# Mutating a helical minibinder against an FHA domain

The binder covers a patch of strands and adjoining loops on an FHA domain-containing protein from Hyphomicrobiales, a surface that mixes hydrophobic, polar and charged side chains. It is a 67-residue minibinder that meets this patch with two helices.

Target: MSRFNDPEEDRTRVVGTRPGEEEALRLEGDLDTVETQLVMRRSNNPMARLVVIDGHGLGNAKPIYPGTNSIGRDRKNRVALDFGDDTISRIDHAIIVCDDRSLNFRIYDGGKLNPIHVNSVLVTGERELSIGDVIELGSTLLRLEAV

Starting binder: PPNLSPGEAERLRRIYRRMRIILKGILEILKGLTHATEDPEEKKELQEIWKRVVVELEKASRAEQAA

Structure prediction before any mutation:
Amino acid sequence: MSRFNDPEEDRTRVVGTRPGEEEALRLEGDLDTVETQLVMRRSNNPMARLVVIDGHGLGNAKPIYPGTNSIGRDRKNRVALDFGDDTISRIDHAIIVCDDRSLNFRIYDGGKLNPIHVNSVLVTGERELSIGDVIELGSTLLRLEAV
Amino acid sequence: PPNLSPGEAERLRRIYRRMRIILKGILEILKGLTHATEDPEEKKELQEIWKRVVVELEKASRAEQAA
Repeated sequence: MSRFNDPEEDRTRVVGTRPGEEEALRLEGDLDTVETQLVMRRSNNPMARLVVIDGHGLGNAKPIYPGTNSIGRDRKNRVALDFGDDTISRIDHAIIVCDDRSLNFRIYDGGKLNPIHVNSVLVTGERELSIGDVIELGSTLLRLEAV
Repeated sequence: PPNLSPGEAERLRRIYRRMRIILKGILEILKGLTHATEDPEEKKELQEIWKRVVVELEKASRAEQAA
């Protein structure tokens, strides 16, 4: 039950390593969008997609864009897994950060009650992701796939 | 074949559901073995097996959905 909608507590930073908590989520994106339109025009392309391979929402795919991709069951997340898995946190259950310059993906644990695993290994803080990796969020399995 | 009777389709869906349950159990066993393994090369081998079982789970899940 998600009746406790407490944005400040729900957005309480993971101590230490959350890259620019509020700023990275939207404010940084806004500034980057303006400059990107002036300089390049290719940052709008997804770098990957998350495909549900088991659990609620099987077969659905969500795009992953350069920058910060919040993952949670609430529609406010850039990656909204709103298919009915109540064991996924509403906001920031996990965060995928990717940079089209380095072509690297990293996944961050969102500091919520339910943990995340990548390829059967618990994520404590952050780790590198590669195309083909399987992410467990709540009762949902996702694969990171090329576009 | 495309000419499955209604009973055959329901039986097939049940078979895939059971396969899914078994495969998920295997994934949990492999997760536990990987956690208990200290040798990095052995751990990597277990994770590769785990990934192969995930492929079979995905196939079974899609087959159940289609039936």

Every structure here, and every gain or loss in binding, is calculated and has not been measured.

## L27V and A67Q

Binder L27 lies in helix 1 and A67 at the chain's end, and neither touches the target steadily. The mutant's predicted affinity is higher than the starting design's, so both mutations are carried forward.

The new residues also stay out of contact. Elsewhere, binder Q47 meets target V121 and binder V54 meets target L141, while binder R20 loses its salt bridge to target D54 and binder Q65 loosens from target L58. Any benefit is probably indirect.

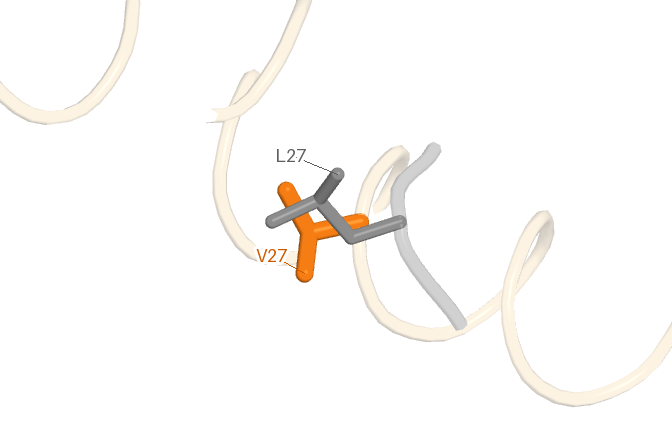
L27V, with no target residue near enough to draw; close-ups show old side chains in gray, new ones in orange and target residues in blue. Here and below, any dashes link polar atoms that lie close in one sampled model; some don't hold up in repeat predictions, and the text doesn't count them.

## E58D and R62K

In helix 2, binder E58 rests against target I53 and forms a salt bridge with target R143, while R62 grazes target V51, V52, L58 and G59. With both mutations in, predicted affinity falls sharply.

No reliable binding mode emerges. Aspartate keeps the charge but is one carbon shorter and may not reach target R143, although R62K could contribute.

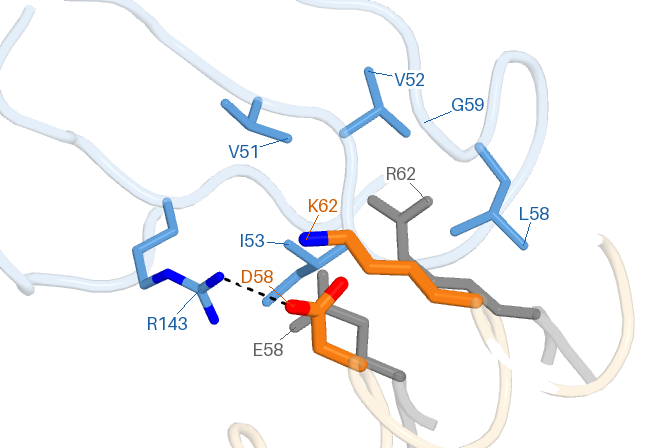
E58D and R62K beside target V51, V52, I53, L58, G59 and R143.

## L57Y

Binder L57, in helix 2, lies against target D54. Once L57Y is made, the binder is expected to grip far more loosely than the best design so far.

The complex has no dependable arrangement. This mutation stands alone, so the loss belongs to it; the larger, rigid ring probably does not fit.

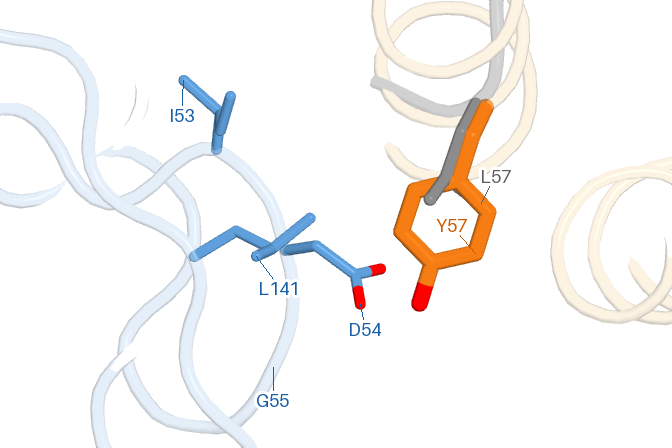
L57Y laid onto the earlier design's pose, with target I53, D54, G55 and L141.

## W50F and K51S

Binder W50 in helix 2 covers target N119, S120 and V134, and its neighbor K51 touches target N119. In the model, this mutant looks like a large step backward.

It cannot be placed on the target with confidence. Both side chains shrink, which may leave too little surface against this loop.

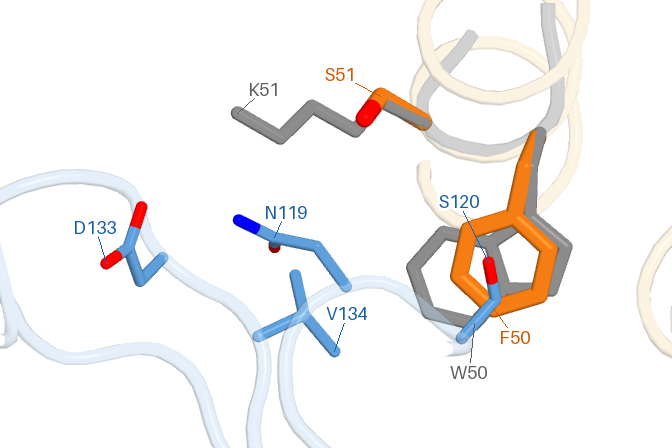
W50F and K51S laid onto the earlier pose, with target N119, S120, D133 and V134.

## T34L and Q65F

Binder T34 in helix 1 brushes target S120 and V121, and Q65 in helix 2 brushes target L58. The variant's computed affinity is much lower than that of the best design so far.

L34 only grazes target N119 and S120, F65 finds no lasting partner, and binder Q47 leaves target V121. The added hydrophobic bulk buys no packing, though these small contact changes hardly explain so large a drop.

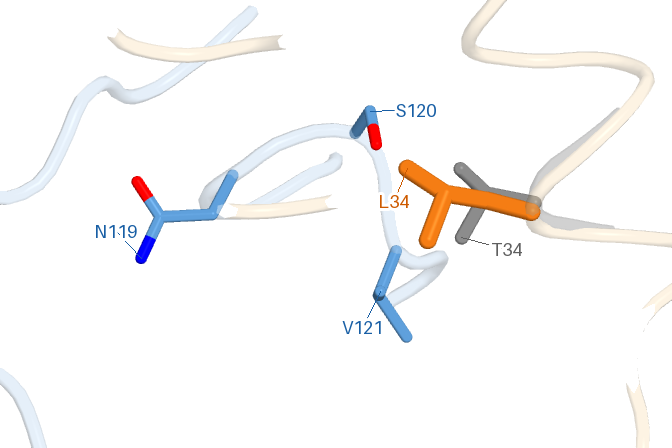
T34L near target N119, S120 and V121.

## K24E and Q65L

Binder K24 in helix 1 forms a salt bridge with target D54, while Q65 skims target L58. Putting in K24E and Q65L makes predicted affinity fall steeply.

No convincing complex forms. Facing an aspartate with a glutamate is a likely source of repulsion, but Q65L is not tested separately.

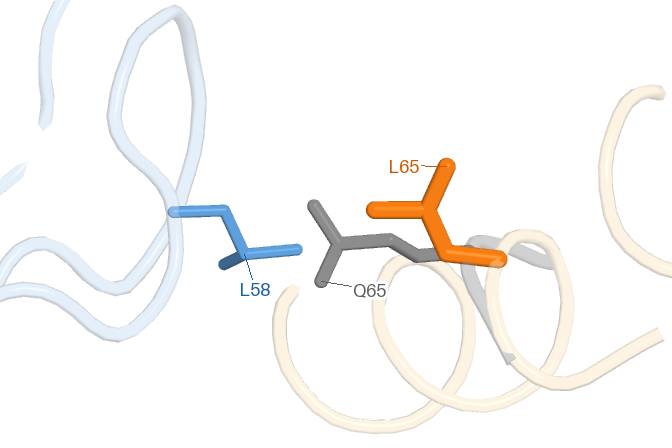
Q65L laid onto the earlier pose, beside target L58.

## W50H and K51Q

Binder W50 spans target N119, S120 and V134, with K51 alongside target N119. With these mutations made, the modelled grip is looser than in the best design so far.

H50 keeps all three contacts and hydrogen-bonds to target S120, but Q51 has no steady partner. Binder Q65 regains target L58, while binder Q47 loses a hydrogen bond to the target N119 backbone and binder V54 loses target L141. The added bond apparently cannot offset these losses.

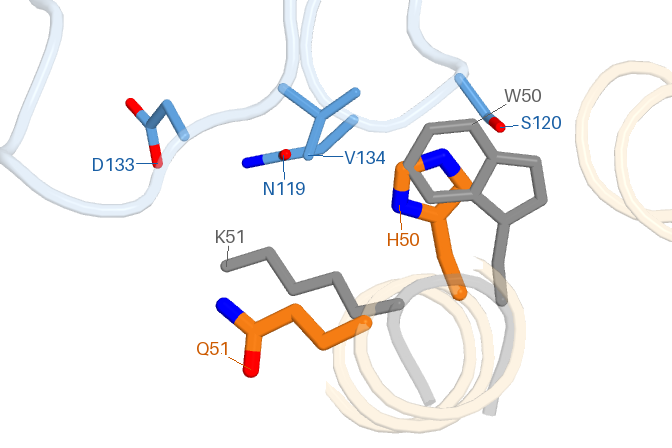
W50H and K51Q with target N119, S120, D133 and V134.

## H35N and K51L

Binder H35 in helix 1 has no persistent target contact, and K51 touches only target N119. This mutant looks like an improvement in predicted binding and becomes the best design so far.

N35 hydrogen-bonds to the backbone of target S120 and L122, and L51 reaches target V134 as well as N119. An amide suits exposed backbone and leucine suits a valine surface, so either or both may help.

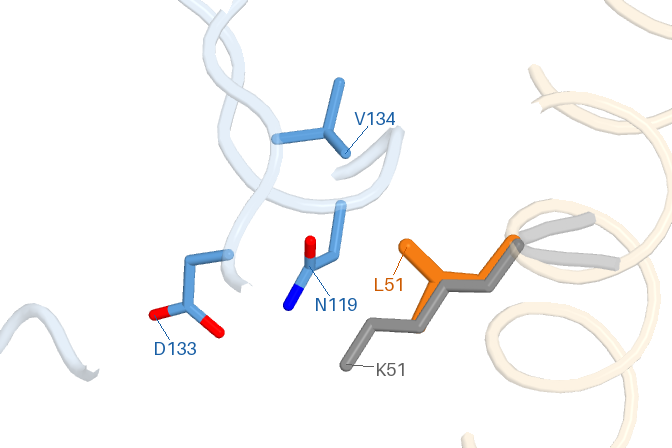
K51L with target N119, D133 and V134.

## K24R and Q47T

Binder K24 pairs with target D54. In helix 2, Q47 hydrogen-bonds to the target N119 backbone and leans on target V121. The variant's computed affinity exceeds that of the best design so far, and both mutations are kept.

R24 forms salt bridges to both target D54 and E136, hydrogen-bonds to the target S139 backbone and lies against target L141. T47 simply touches target N119. Binder S61 gains a hydrogen bond to target D54, and binder R62 settles against target L58. Arginine's broad guanidinium group, able to serve several partners, is a plausible but unisolated cause.

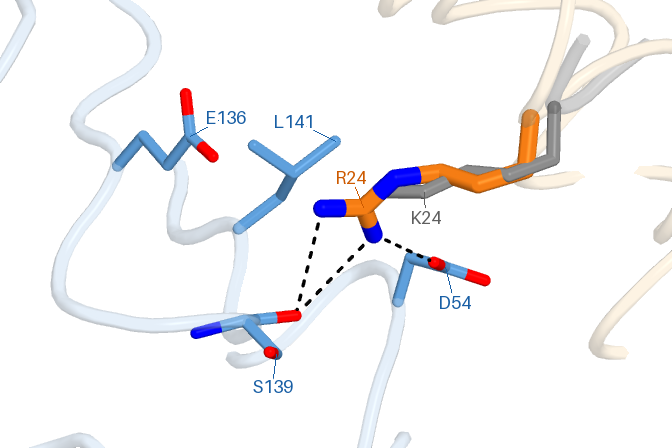
K24R with target D54, E136, S139 and L141.

## L51M and L57N

Binder L51 contacts target N119 and V134, and L57 contacts target D54. When these mutations go in, predicted affinity falls.

M51 keeps both partners and N57 hydrogen-bonds to target D54. However, binder R24 loses target E136 and S139, and binder V54 loses target V134. The two leucines may help hold their neighbors in register.

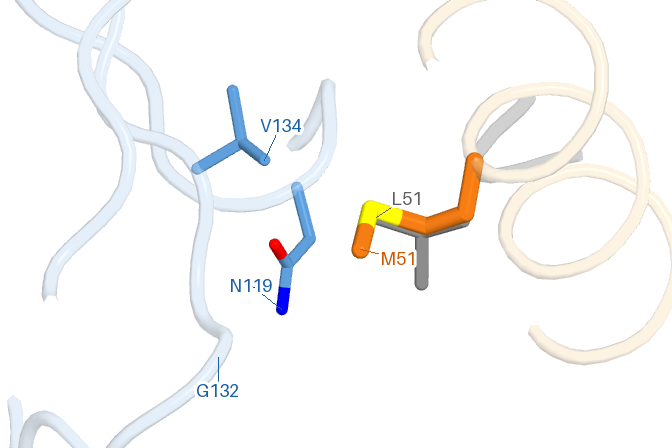
L51M with target N119, G132 and V134.

## K31L and E58D

Binder K31 in helix 1 lies along target H117 and S120 and pairs with target E136, while E58 meets target I53 and R143. Once both are replaced, the binder is predicted to hold on far more weakly than the best design so far.

The model finds no trustworthy placement. Leucine cannot form a salt bridge and the shorter aspartate may strain another, so both ion pairs could be involved.

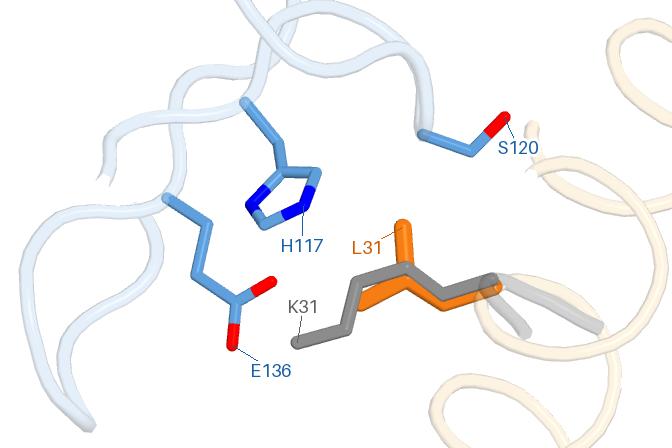
K31L with target H117, S120 and E136.

## W50N and E58Q

Binder W50 covers target N119, S120 and V134, and E58 touches target I53 and pairs with target R143. For computed binding, this mutant looks like a major setback.

N50 makes only a hydrogen bond to target S120. Q58 touches target I53 and R143 and hydrogen-bonds to target E145, but the salt bridge is gone. Binder R20 picks up target D54 and L58, and binder R24 presses on target D54 but loses E136. Both backbone bonds from binder N35 disappear. The new contacts seem poor substitutes for the ring and the charge.

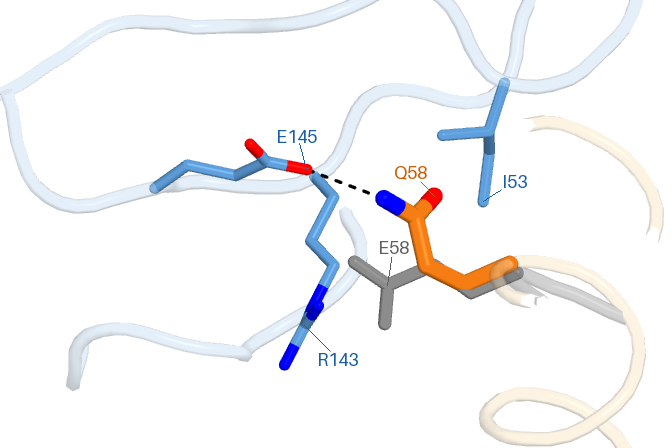
E58Q with target I53, R143 and E145, the old binder laid onto the new pose.

## L51N and L57M

Binder L51 sits against target N119 and V134, and L57 against target D54. The variant's predicted affinity is far below that of the best design so far.

M57 still touches target D54, but N51 loses steady contact and the binder shifts. Binder V54, S61 and R62 lose their interactions with target V134, D54 and L58, respectively. A short polar residue at 51 probably covers target V134 poorly, though L57M may share the blame.

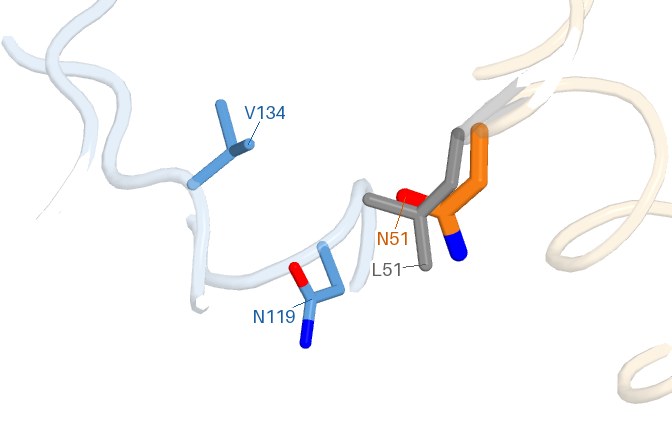
L51N with target N119 and V134.

## R24K and L57H

Binder R24 engages target D54, E136, S139 and L141, while L57 also touches target D54. Introducing this pair lowers modelled affinity greatly.

K24 retains only the salt bridge to target D54, and H57 stays against that residue. Binder V54 loses target V134 and binder S61 loses its hydrogen bond. Binder E28 moves away from the like-charged target E136, without rescuing the mutant. Lysine served in earlier designs, so the ring at 57 may add to the cost of losing arginine.

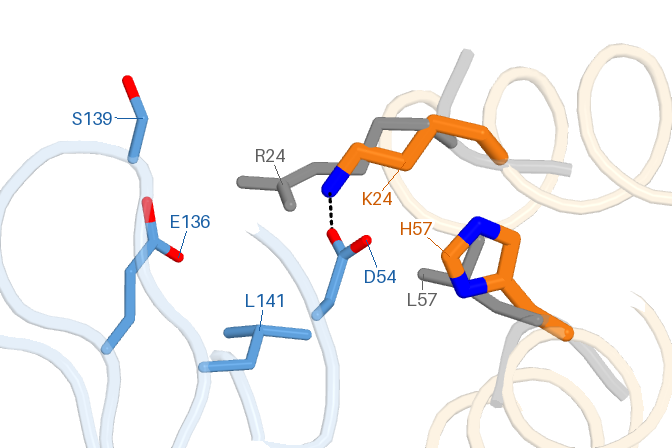
R24K and L57H with target D54, E136, S139 and L141.

## L51F and L57F

Binder L51 meets target N119 and V134, and L57 meets target D54. With phenylalanine at both positions, the expected grip is much looser than in the best design so far.

No credible docking results. Both positions remain hydrophobic, so shape is the likelier problem, in line with L57Y.

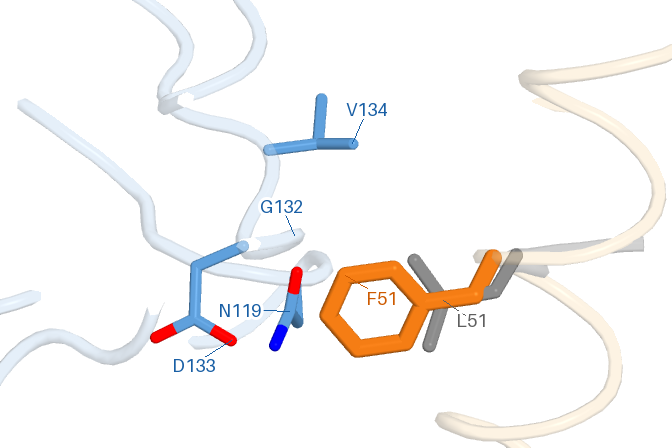
L51F laid onto the earlier pose, with target N119, G132, D133 and V134.

## R24L and V54N

Binder R24 links target D54, E136, S139 and L141, and binder V54 in helix 2 rests on target V134. By prediction, this mutant is a long step backward.

Its position on the target is unresolved. Leucine removes the charge between two acids, and asparagine puts a polar group against a hydrophobic surface; either could be damaging.

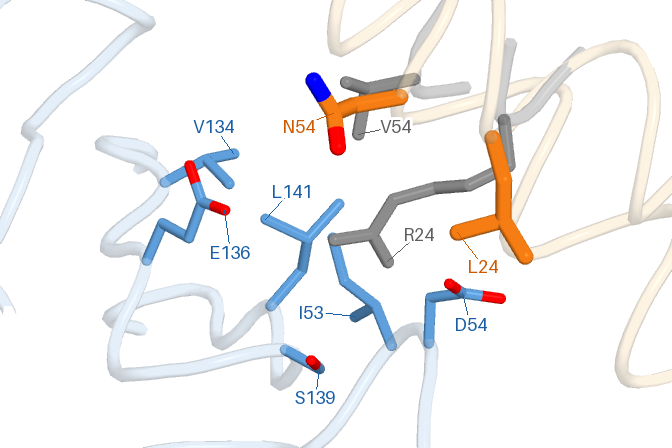
R24L and V54N laid onto the earlier pose, with target I53, D54, V134, E136, S139 and L141.

## A60V

Binder A60 in helix 2 makes no steady target contact. The variant's predicted affinity is higher than that of the best design so far, and the mutation is kept.

V60 makes no steady contact either, so direct contacts do not explain the gain. It may subtly adjust the binder's own packing.

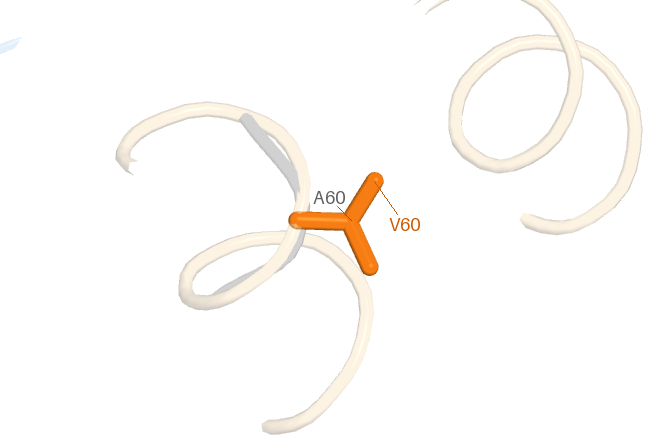
A60V, with no target residue near enough to draw.

## What this target wants

The A60V mutant is the best design overall, with a confidently modelled interface and predicted binding far better than the start. It carries K24R, L27V, H35N, Q47T, K51L, A60V and A67Q.

Final binder: PPNLSPGEAERLRRIYRRMRIILRGIVEILKGLTNATEDPEEKKELTEIWLRVVVELEKVSRAEQAQ

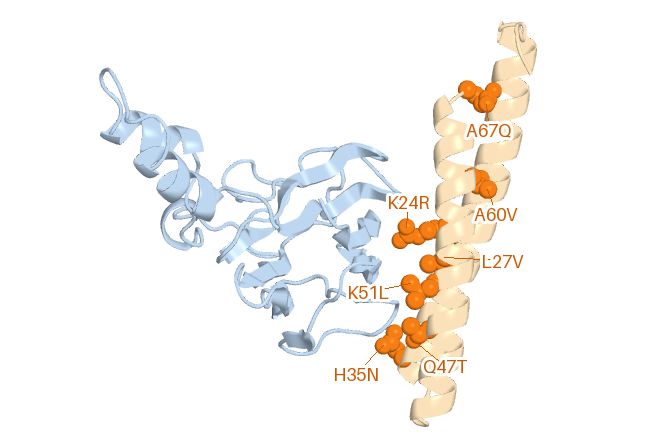
The final complex, with the target pale blue, the binder pale orange and side chains that differ from the start as orange spheres.

Most mutations come in pairs, so preferences at single positions are largely inferred. On binder helix 1, the predictions favor arginine at 24 between target D54 and E136, lysine at 31 facing target E136, and asparagine at 35 for the backbone of target S120 and L122. Binder T34 adds a hydrogen bond to target S120.

On helix 2, they favor binder W50, L51 and V54 as a hydrophobic cluster over target N119, S120, V134 and L141, with binder T47 at its edge. They also favor leucine at 57 against target D54 and full-length glutamate at 58 for target R143. Binder S61 hydrogen-bonds to target D54, and together with binder R62 and Q65 it covers target L58.

The predictions argue against rings at binder position 57, smaller residues at 50, short polar residues at 51 or 54, and removing or reversing the charges at 24, 31 and 58. An extra hydrogen bond is no guarantee of better predicted binding when the surrounding packing and salt bridges are lost.